The target is a bacterial protein containing a DUF5615 domain.

Target sequence: MRILFDQGTPAPLRQHLGDHTVDTVAERGWSELSNGDLIARAEEADYDIVVTTDQNMRYQQNITGRRLAIVVLLSTAWPYVRLRTEEIHAALSKVRPGEFREVPIPR

Starting sequence of the 90-residue minibinder: HYFNFSKLFENSGKGEKAQFKQLKEYYEMFMEIIEEGKESEEEVEEMFESVIEYAQYFVLTSKYPEHTKLLHELIDSVKNAYEEYLKRRQ

The two are predicted to dock like this:
Amino acid sequence: MRILFDQGTPAPLRQHLGDHTVDTVAERGWSELSNGDLIARAEEADYDIVVTTDQNMRYQQNITGRRLAIVVLLSTAWPYVRLRTEEIHAALSKVRPGEFREVPIPR
Amino acid sequence: HYFNFSKLFENSGKGEKAQFKQLKEYYEMFMEIIEEGKESEEEVEEMFESVIEYAQYFVLTSKYPEHTKLLHELIDSVKNAYEEYLKRRQ
Repeated sequence: MRILFDQGTPAPLRQHLGDHTVDTVAERGWSELSNGDLIARAEEADYDIVVTTDQNMRYQQNITGRRLAIVVLLSTAWPYVRLRTEEIHAALSKVRPGEFREVPIPR
Repeated sequence: HYFNFSKLFENSGKGEKAQFKQLKEYYEMFMEIIEEGKESEEEVEEMFESVIEYAQYFVLTSKYPEHTKLLHELIDSVKNAYEEYLKRRQ
């Protein structure tokens, strides 16, 4: 699948997602986009999934009916995110178009 | 000896600055836990590895030789601090 990381998603996570094509907003020159503009650009570019750490995005943005899915990591902390790669893989495989899916990242 | 992050920020774009700020935070957490000694050896090792992996990611992806040099210095600093921690626990 084609996955886009937003600015807050720890970039090294991509090294653990080798079965997917992963791009970052920094690589695309999209670091300054609002959440709404990011979602529109990601769908226009045919990304399947956006991975974010912005827990408020699901309450600010309506993606019902879009082809895009959004996975929300419930921590920005790389040391803890790095311990949950199996759970992140599962979420990526299970998320449906137009859905937000949260991944708990406990300490 | 603490690593000075100011040079990493100097030639960085906004996205890079945010990533290096996160790296700095994790470095400082690591240095704090080895000084305090409250965490288990396993927790310290996991924090050590997380900081090293984060820094090594930027070594692999950086386009700028000056950032690569500074990141290797950071990696050496973290490794040295971890070695000192292990020696104190003998």

The site joins two main stretches of the target, Gln7 to His16 and Thr76 to Leu83, with Glu32 nearby. It offers proline and aromatic rings, exposed backbone groups and charged side chains, which the binder meets with its second and third helices. Every structure and binding outcome described here is computed, not measured. Each candidate is made from the best design so far, called the baseline.

## Candidate 1: positions 53 and 57

The edits are Glu53 to Gln and Tyr57 to His. Glu53 hydrogen-bonds to the target's His16, rests on Trp78 and pairs with Arg82. Tyr57 lies across the target's Ala11, Pro12, Arg14 and Gln15, hydrogen-bonding to Arg14.

Swap in both and the binder ends up weaker in the prediction, with no reliable placement on the target. Losing a charge, shrinking a ring or both may be responsible.

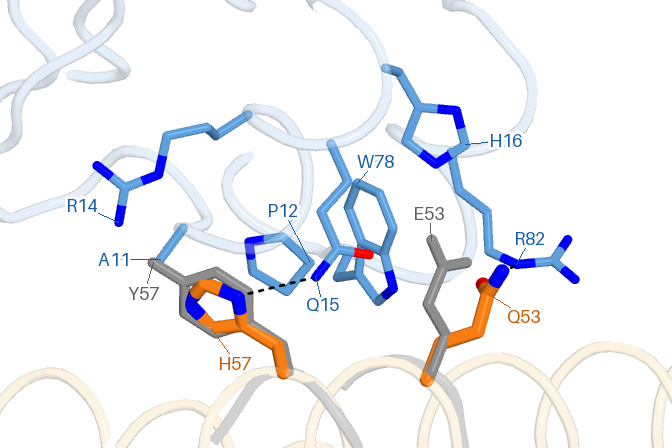
Tyr57 to His and Glu53 to Gln, with old side chains gray, new ones orange, and target Ala11, Pro12, Arg14, Gln15, His16, Trp78 and Arg82 blue. These views use one predicted model apiece and draw its polar contacts as dashes; the description keeps to bonds found in a majority of the models.

## Candidate 2: positions 49 and 57

Glu49 to Asp shortens a salt-bridge partner of the target's Arg82, and Tyr57 to Phe removes the hydroxyl from the ring beside its Arg14.

These edits are expected to lower affinity. The bound arrangement is uncertain, but the acid's reach or the tyrosine's hydrogen bond may matter.

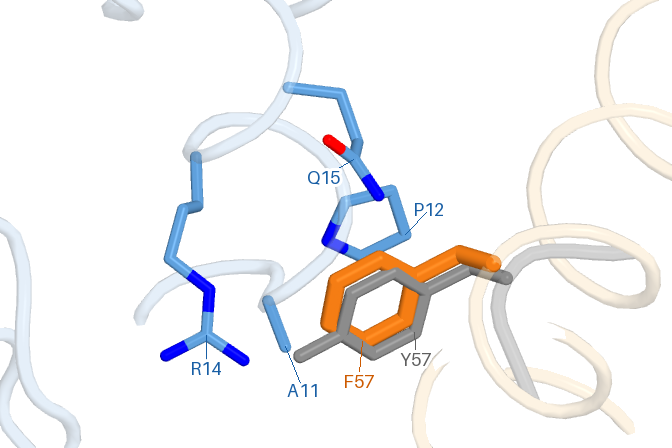
Tyr57 to Phe beside target Ala11, Pro12, Arg14 and Gln15.

## Candidate 3: positions 39 and 50

Glu39 to Ser alters a loop residue with no lasting target contact. Ser50 to Gly alters one that touches the target's Pro79 and hydrogen-bonds through its own backbone to Trp78.

This variant is a stronger predicted binder than the baseline, and both edits are carried forward. Gly50 keeps the backbone bond, while binder Met29 and Met47 gain contact with target Tyr80. Removing the side chain may let the helix settle closer, although the loop edit could also contribute.

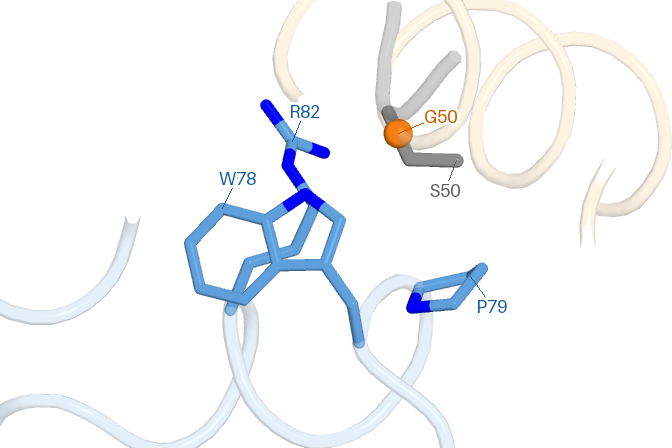
Ser50 to Gly beside target Trp78, Pro79 and Arg82.

## Candidate 4: positions 14 and 22

Consider Lys14 to Pro and Gln22 to Leu. Lys14 forms a salt bridge with target Glu32, and Gln22 hydrogen-bonds to the backbone of target Gly8.

Relative to the baseline, predicted affinity is greatly raised, and both edits are kept. The new residues only graze the target, but binder Gln19 gains a hydrogen bond to the backbone of target Thr9 and packing against Ala11. Better seating of the second helix may outweigh the lost polar contacts, though neither edit can be credited alone.

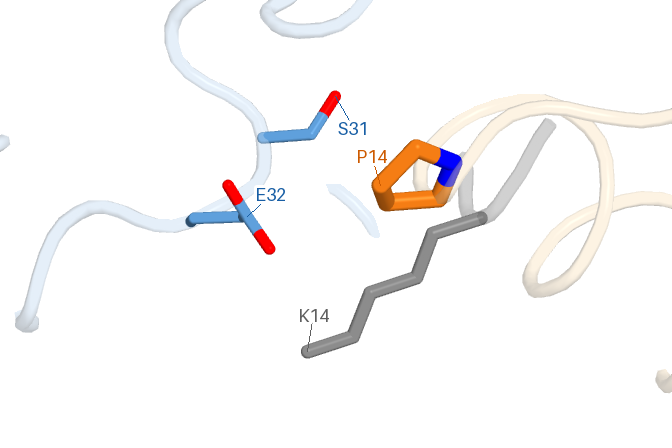
Lys14 to Pro beside target Ser31 and Glu32.

## Candidate 5: positions 54 and 57

Tyr54 to Asn and Tyr57 to Lys replace two aromatic rings. The first covers the target's Pro10, Pro12 and Trp78, and the second its patch around Pro12 and Arg14.

For the modelled complex, this is a sharply affinity-reducing change. No dependable binding geometry emerges, plausibly because neither a small amide nor a flexible cation supplies a broad packing face.

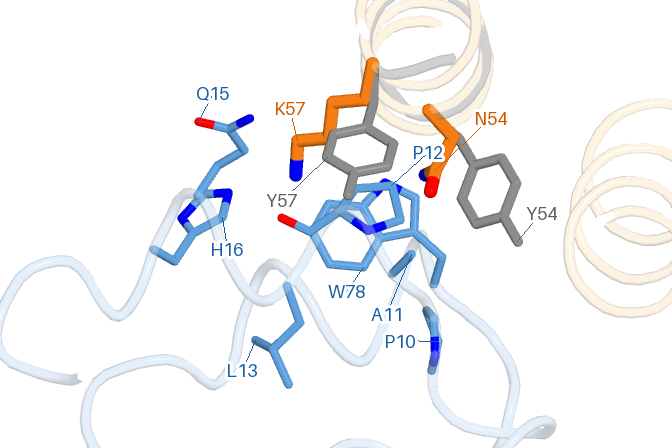
Tyr57 to Lys and Tyr54 to Asn, laid onto the baseline's pose, with target Pro10, Ala11, Pro12, Gln15 and Trp78.

## Candidate 6: positions 34 and 78

Ile34 to Val and Val78 to Thr affect the binder's second and fourth helices, at positions without persistent target contact.

Once they are introduced, the predicted interaction persists essentially unaltered. The replacements also stay clear of the target, which probably explains the tolerance. Neither is kept.

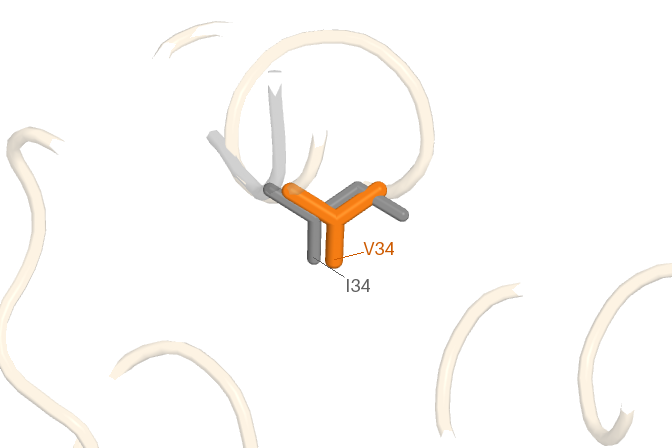
Ile34 to Val, with no target residue near enough to draw.

## Candidate 7: positions 26 and 50

The edits are Tyr26 to His and Gly50 to Tyr. Tyr26 hydrogen-bonds to the target backbone at Thr76 and Trp78 and lies against Ala77, Trp78 and Pro79. The backbone of Gly50 also bonds to that tryptophan.

Swap in this pair and the binder ends up far weaker by prediction, without a well-defined bound position. A ring at position 50 may obstruct close approach, and histidine may not reproduce the contacts of Tyr26.

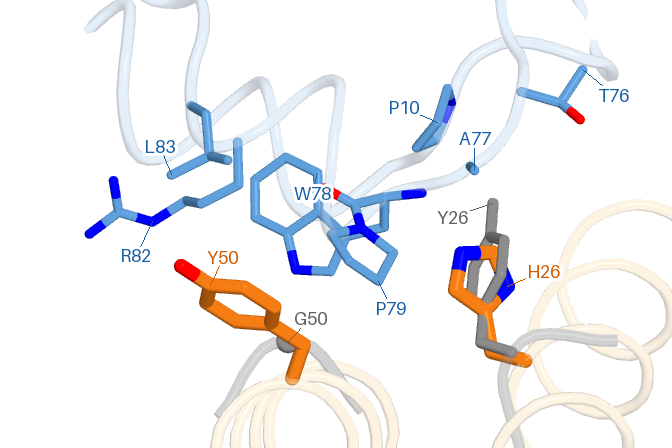
Tyr26 to His and Gly50 to Tyr near target Thr76, Ala77, Trp78, Pro79 and Arg82.

## Candidate 8: positions 19 and 22

Gln19 to Asn shortens a side chain that hydrogen-bonds to the target backbone at Gln7, Thr9 and Ala11. Leu22 to Arg replaces one that brushes the target's Gly8 and Thr76.

Together they are expected to lower affinity. Arg22 bonds to the backbone of target Gln7, but Asn19 holds no stable contact, and binder Ala18 and Tyr54 lose some packing. The shorter amide probably cannot reach the loop, though arginine may also disturb the fit.

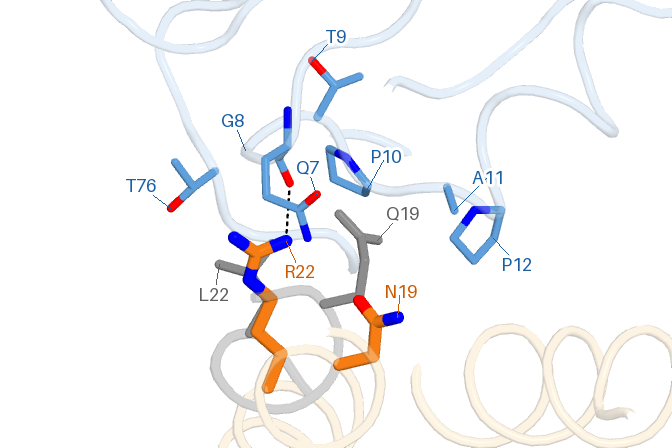
Gln19 to Asn and Leu22 to Arg beside target Gln7 through Pro12 and Thr76.

## Candidate 9: positions 49 and 53

The edits are Glu49 to Gly and Glu53 to Asp. In this baseline Glu49 only skims target Arg82, whereas Glu53 engages the target's His16, Trp78 and Arg82.

The variant is a weaker predicted binder than the baseline. Asp53 hydrogen-bonds to Trp78 but misses His16 and Arg82, and binder Gly50 and Tyr57 lose their hydrogen bonds to the target. Glutamate's length appears useful, although glycine at position 49 could also loosen the helix.

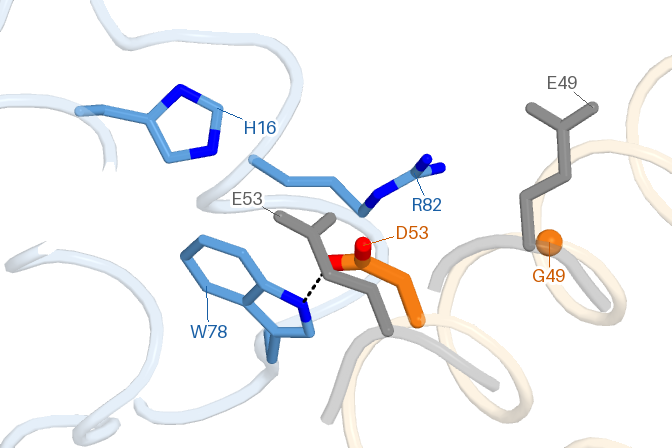
Glu53 to Asp and Glu49 to Gly beside target His16, Trp78 and Arg82.

## Candidate 10: positions 29 and 50

Consider Met29 to Ile and Gly50 to Trp. Met29 leans on target Tyr80, and Gly50 makes its backbone bond to target Trp78.

Relative to the baseline, computed affinity is greatly lowered, and the binder cannot be placed with confidence. As with tyrosine, crowding at position 50 is a likely cause, with the share of Ile29 unresolved.

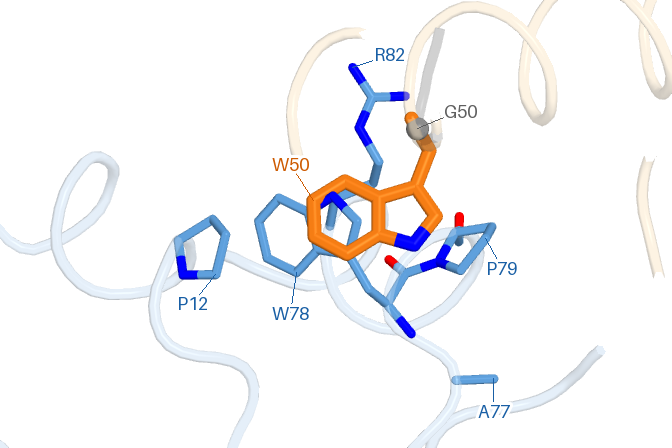
Gly50 to Trp, laid onto the baseline's pose, with target Pro12, Ala77, Trp78, Pro79 and Arg82.

## Candidate 11: positions 50 and 57

Gly50 to Ile adds a branched side chain next to target Trp78. Tyr57 to Trp enlarges the ring covering the target's Ala11, Pro12, Arg14 and Gln15.

In the predicted complex, this change is strongly affinity-reducing and leaves no trustworthy pose. Bulk at position 50 is again suspect, and tryptophan may fit the tyrosine's patch poorly.

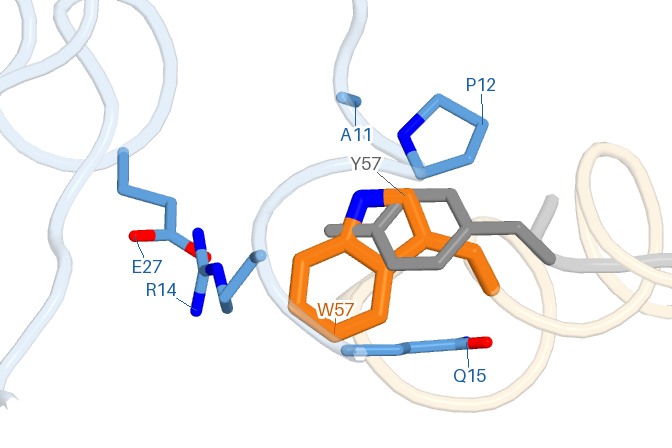
Tyr57 to Trp beside target Ala11, Pro12, Arg14, Gln15 and Glu27.

## Candidate 12: positions 18 and 26

The edits are Ala18 to Ile and Tyr26 to Asp. Ala18 touches target Gln7, while Tyr26 packs and hydrogen-bonds along the target from Thr76 to Pro79.

Once both are introduced, the modelled interaction strengthens greatly, and this candidate becomes the baseline. Ile18 still meets Gln7, and Asp26 retains the bond to the Trp78 backbone and the contact with Pro79. Binder Leu22 now settles against target Gly8 and Thr76, and binder Glu46 against target Leu83. More bulk at position 18 and less at 26 may seat the helix more evenly, but their effects are not separated.

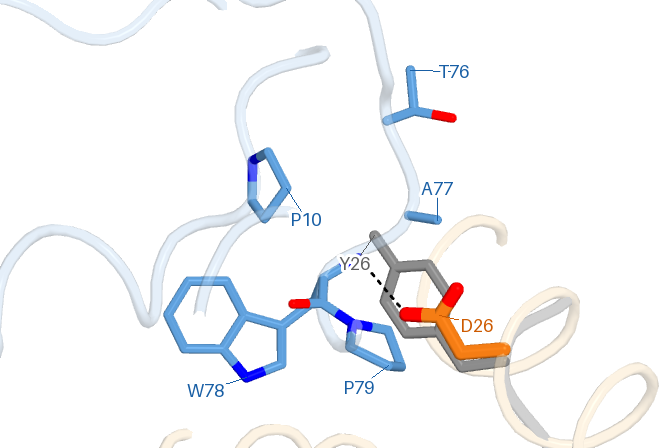
Tyr26 to Asp beside target Pro10, Thr76, Ala77, Trp78 and Pro79.

## Candidate 13: positions 22 and 54

Leu22 to Ile moves the branch point of a side chain lying on target Gly8 and Thr76. Tyr54 to Arg replaces the ring over target Pro10, Pro12 and Trp78.

With these swapped in, the binder is predicted to end up much weaker, and its placement is unresolved. Arginine probably suits the nonpolar rings poorly, and isoleucine may not pack as leucine does.

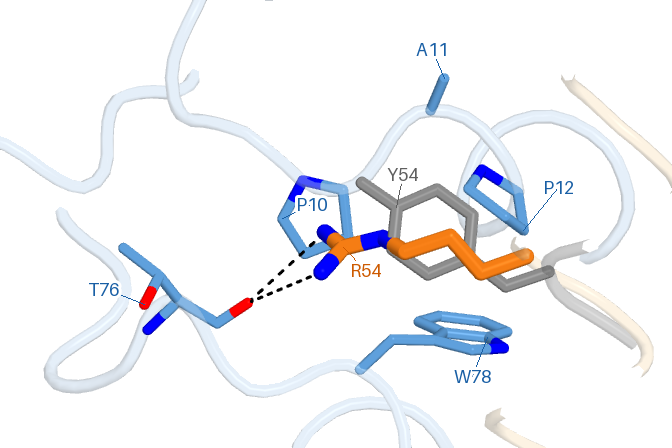
Tyr54 to Arg beside target Pro10, Ala11, Pro12, Thr76 and Trp78.

## Candidate 14: positions 47 and 54

Met47 to Gln puts a polar group where methionine meets target Pro79 and Tyr80. Tyr54 to Leu exchanges the ring on target Pro10, Pro12 and Trp78 for an aliphatic chain.

These edits are expected to lower affinity substantially. Gln47 keeps both partners, but Leu54 loses Pro10. Some contacts form elsewhere while others disappear, including the backbone bond from binder Gly50. Hydrophobicity alone may be insufficient at position 54.

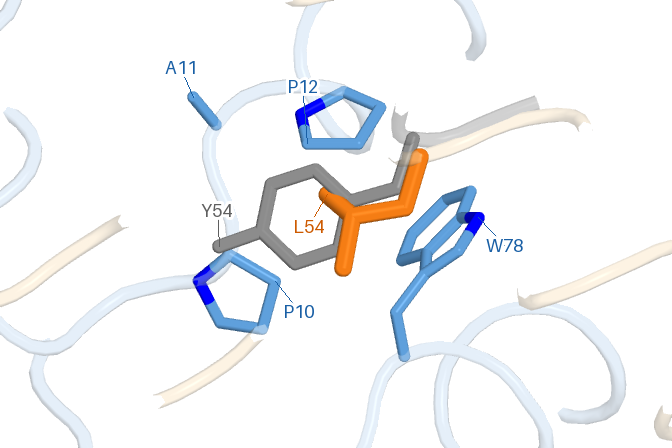
Tyr54 to Leu beside target Pro10, Ala11, Pro12 and Trp78.

## Candidate 15: positions 26 and 54

The edits are Asp26 to Trp and Tyr54 to Gln. Asp26 bonds to the target's Trp78 backbone and touches Pro79, while Tyr54 covers its Pro10, Pro12 and Trp78.

This variant is a far weaker predicted binder than the baseline. Trp26 contacts target Ala77 and Pro79 without the hydrogen bond, Gln54 misses Pro10, and binder Leu22 and Met29 lose their packing. The indole may push the second helix away, compounding the loss of the tyrosine.

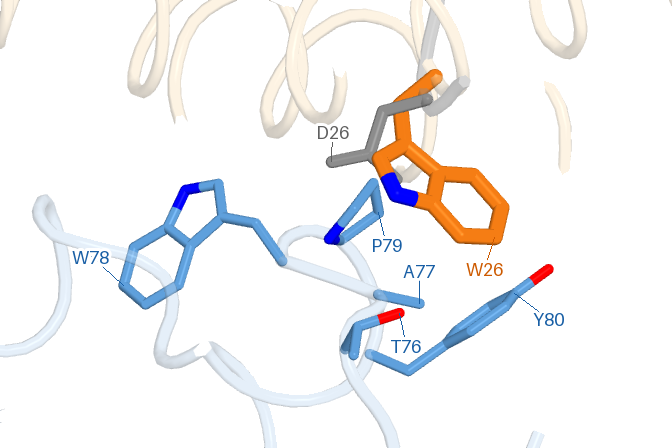
Asp26 to Trp beside target Thr76 through Tyr80.

## Candidate 16: positions 29 and 72

Consider Met29 to Glu and His72 to Lys. Met29 rests against target Tyr80, and His72 has no regular partner on the target.

Predicted affinity is neither appreciably raised nor lowered, so the baseline stands. Glu29 hydrogen-bonds to Tyr80 and pairs with target Arg107, while binder Gly50 loses its backbone bond. That loss, or the cost of taking water away from a charge, may offset the new contacts.

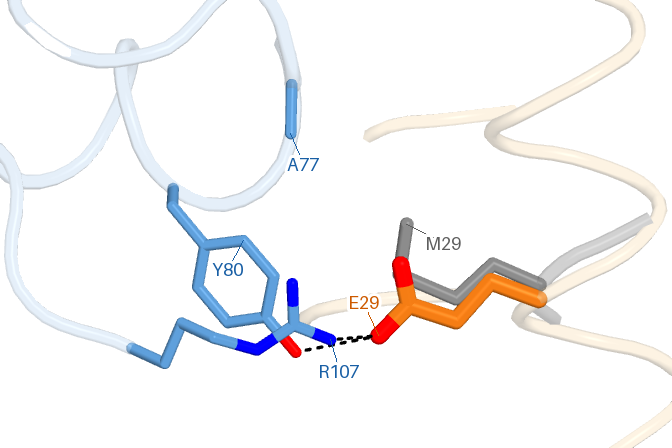
Met29 to Glu beside target Ala77, Tyr80 and Arg107.

## Candidate 17: positions 45 and 60

Glu45 to Lys and Leu60 to Lys add positive charge to the binder's third helix. Glu45 makes no sustained target contact, and Leu60 just reaches target Gln15.

For the computed complex, the change is roughly affinity-neutral and is not retained. The lysines engage the target as little as their predecessors, suggesting that both positions are peripheral.

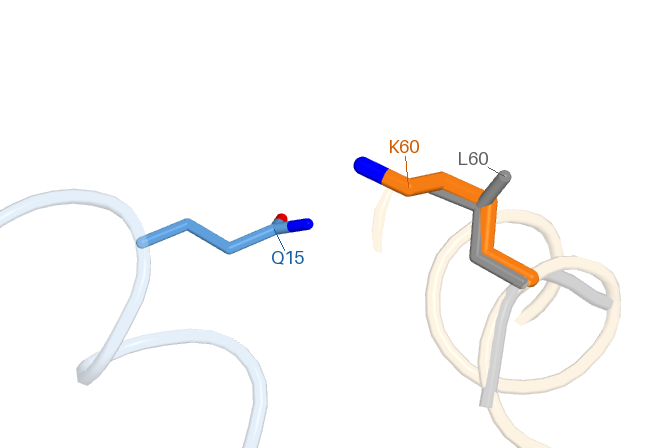
Leu60 to Lys beside target Gln15.

## Candidate 18: positions 47 and 72

Met47 to Gln is now combined with His72 to Lys. Met47 lies on target Pro79 and Tyr80, while His72 is outside the interface.

Once these are introduced, the predicted interaction stays about the same, and neither is adopted. Gln47 keeps the packing and adds a hydrogen bond to Tyr80, which loses its contact with binder Met29. This tolerance points to Tyr54 to Leu as the likely source of the loss in candidate 14.

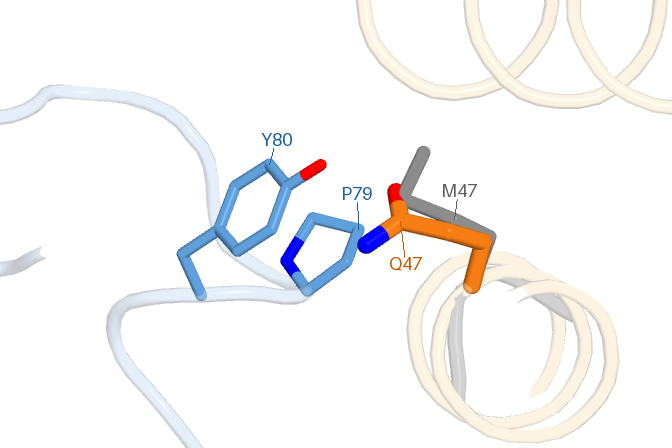
Met47 to Gln beside target Pro79 and Tyr80.

## What the target asks of a binder

Candidate 12 is the best design overall, with a confidently modelled interface and far stronger predicted binding than the start. It carries Lys14 to Pro, Ala18 to Ile, Gln22 to Leu, Tyr26 to Asp, Glu39 to Ser and Ser50 to Gly.

Final sequence: HYFNFSKLFENSGPGEKIQFKLLKEDYEMFMEIIEEGKSSEEEVEEMFEGVIEYAQYFVLTSKYPEHTKLLHELIDSVKNAYEEYLKRRQ

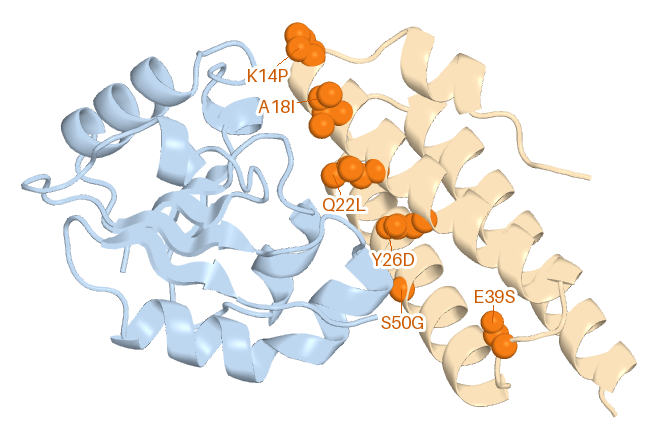
The final complex, with the target pale blue, the binder pale orange and side chains that differ from the start as orange spheres.

Because the edits come in pairs, preferences at single positions are inferences. On the binder's third helix, the predictions favor glycine at 50 beside target Trp78, and glutamate at 53 to span target His16 and Arg82. They also favor tyrosines at 54 and 57, the first covering the target's Pro10, Pro12 and Trp78, the second packing around and hydrogen-bonding to its Arg14.

On the second helix, they favor glutamine at 19 to reach the target backbone, aliphatic side chains at 18 and 22 against target Gln7, Gly8 and Thr76, and, in that setting, proline at 14 and a compact hydrogen-bond acceptor at 26. Around target Tyr80, binder positions 29 and 47 accept methionine or a polar side chain of similar length, with no clear gain from extra polar bonds.

The predictions argue against bulk at position 50, shorter side chains at 19 and 53, and giving up either tyrosine at 54 or 57.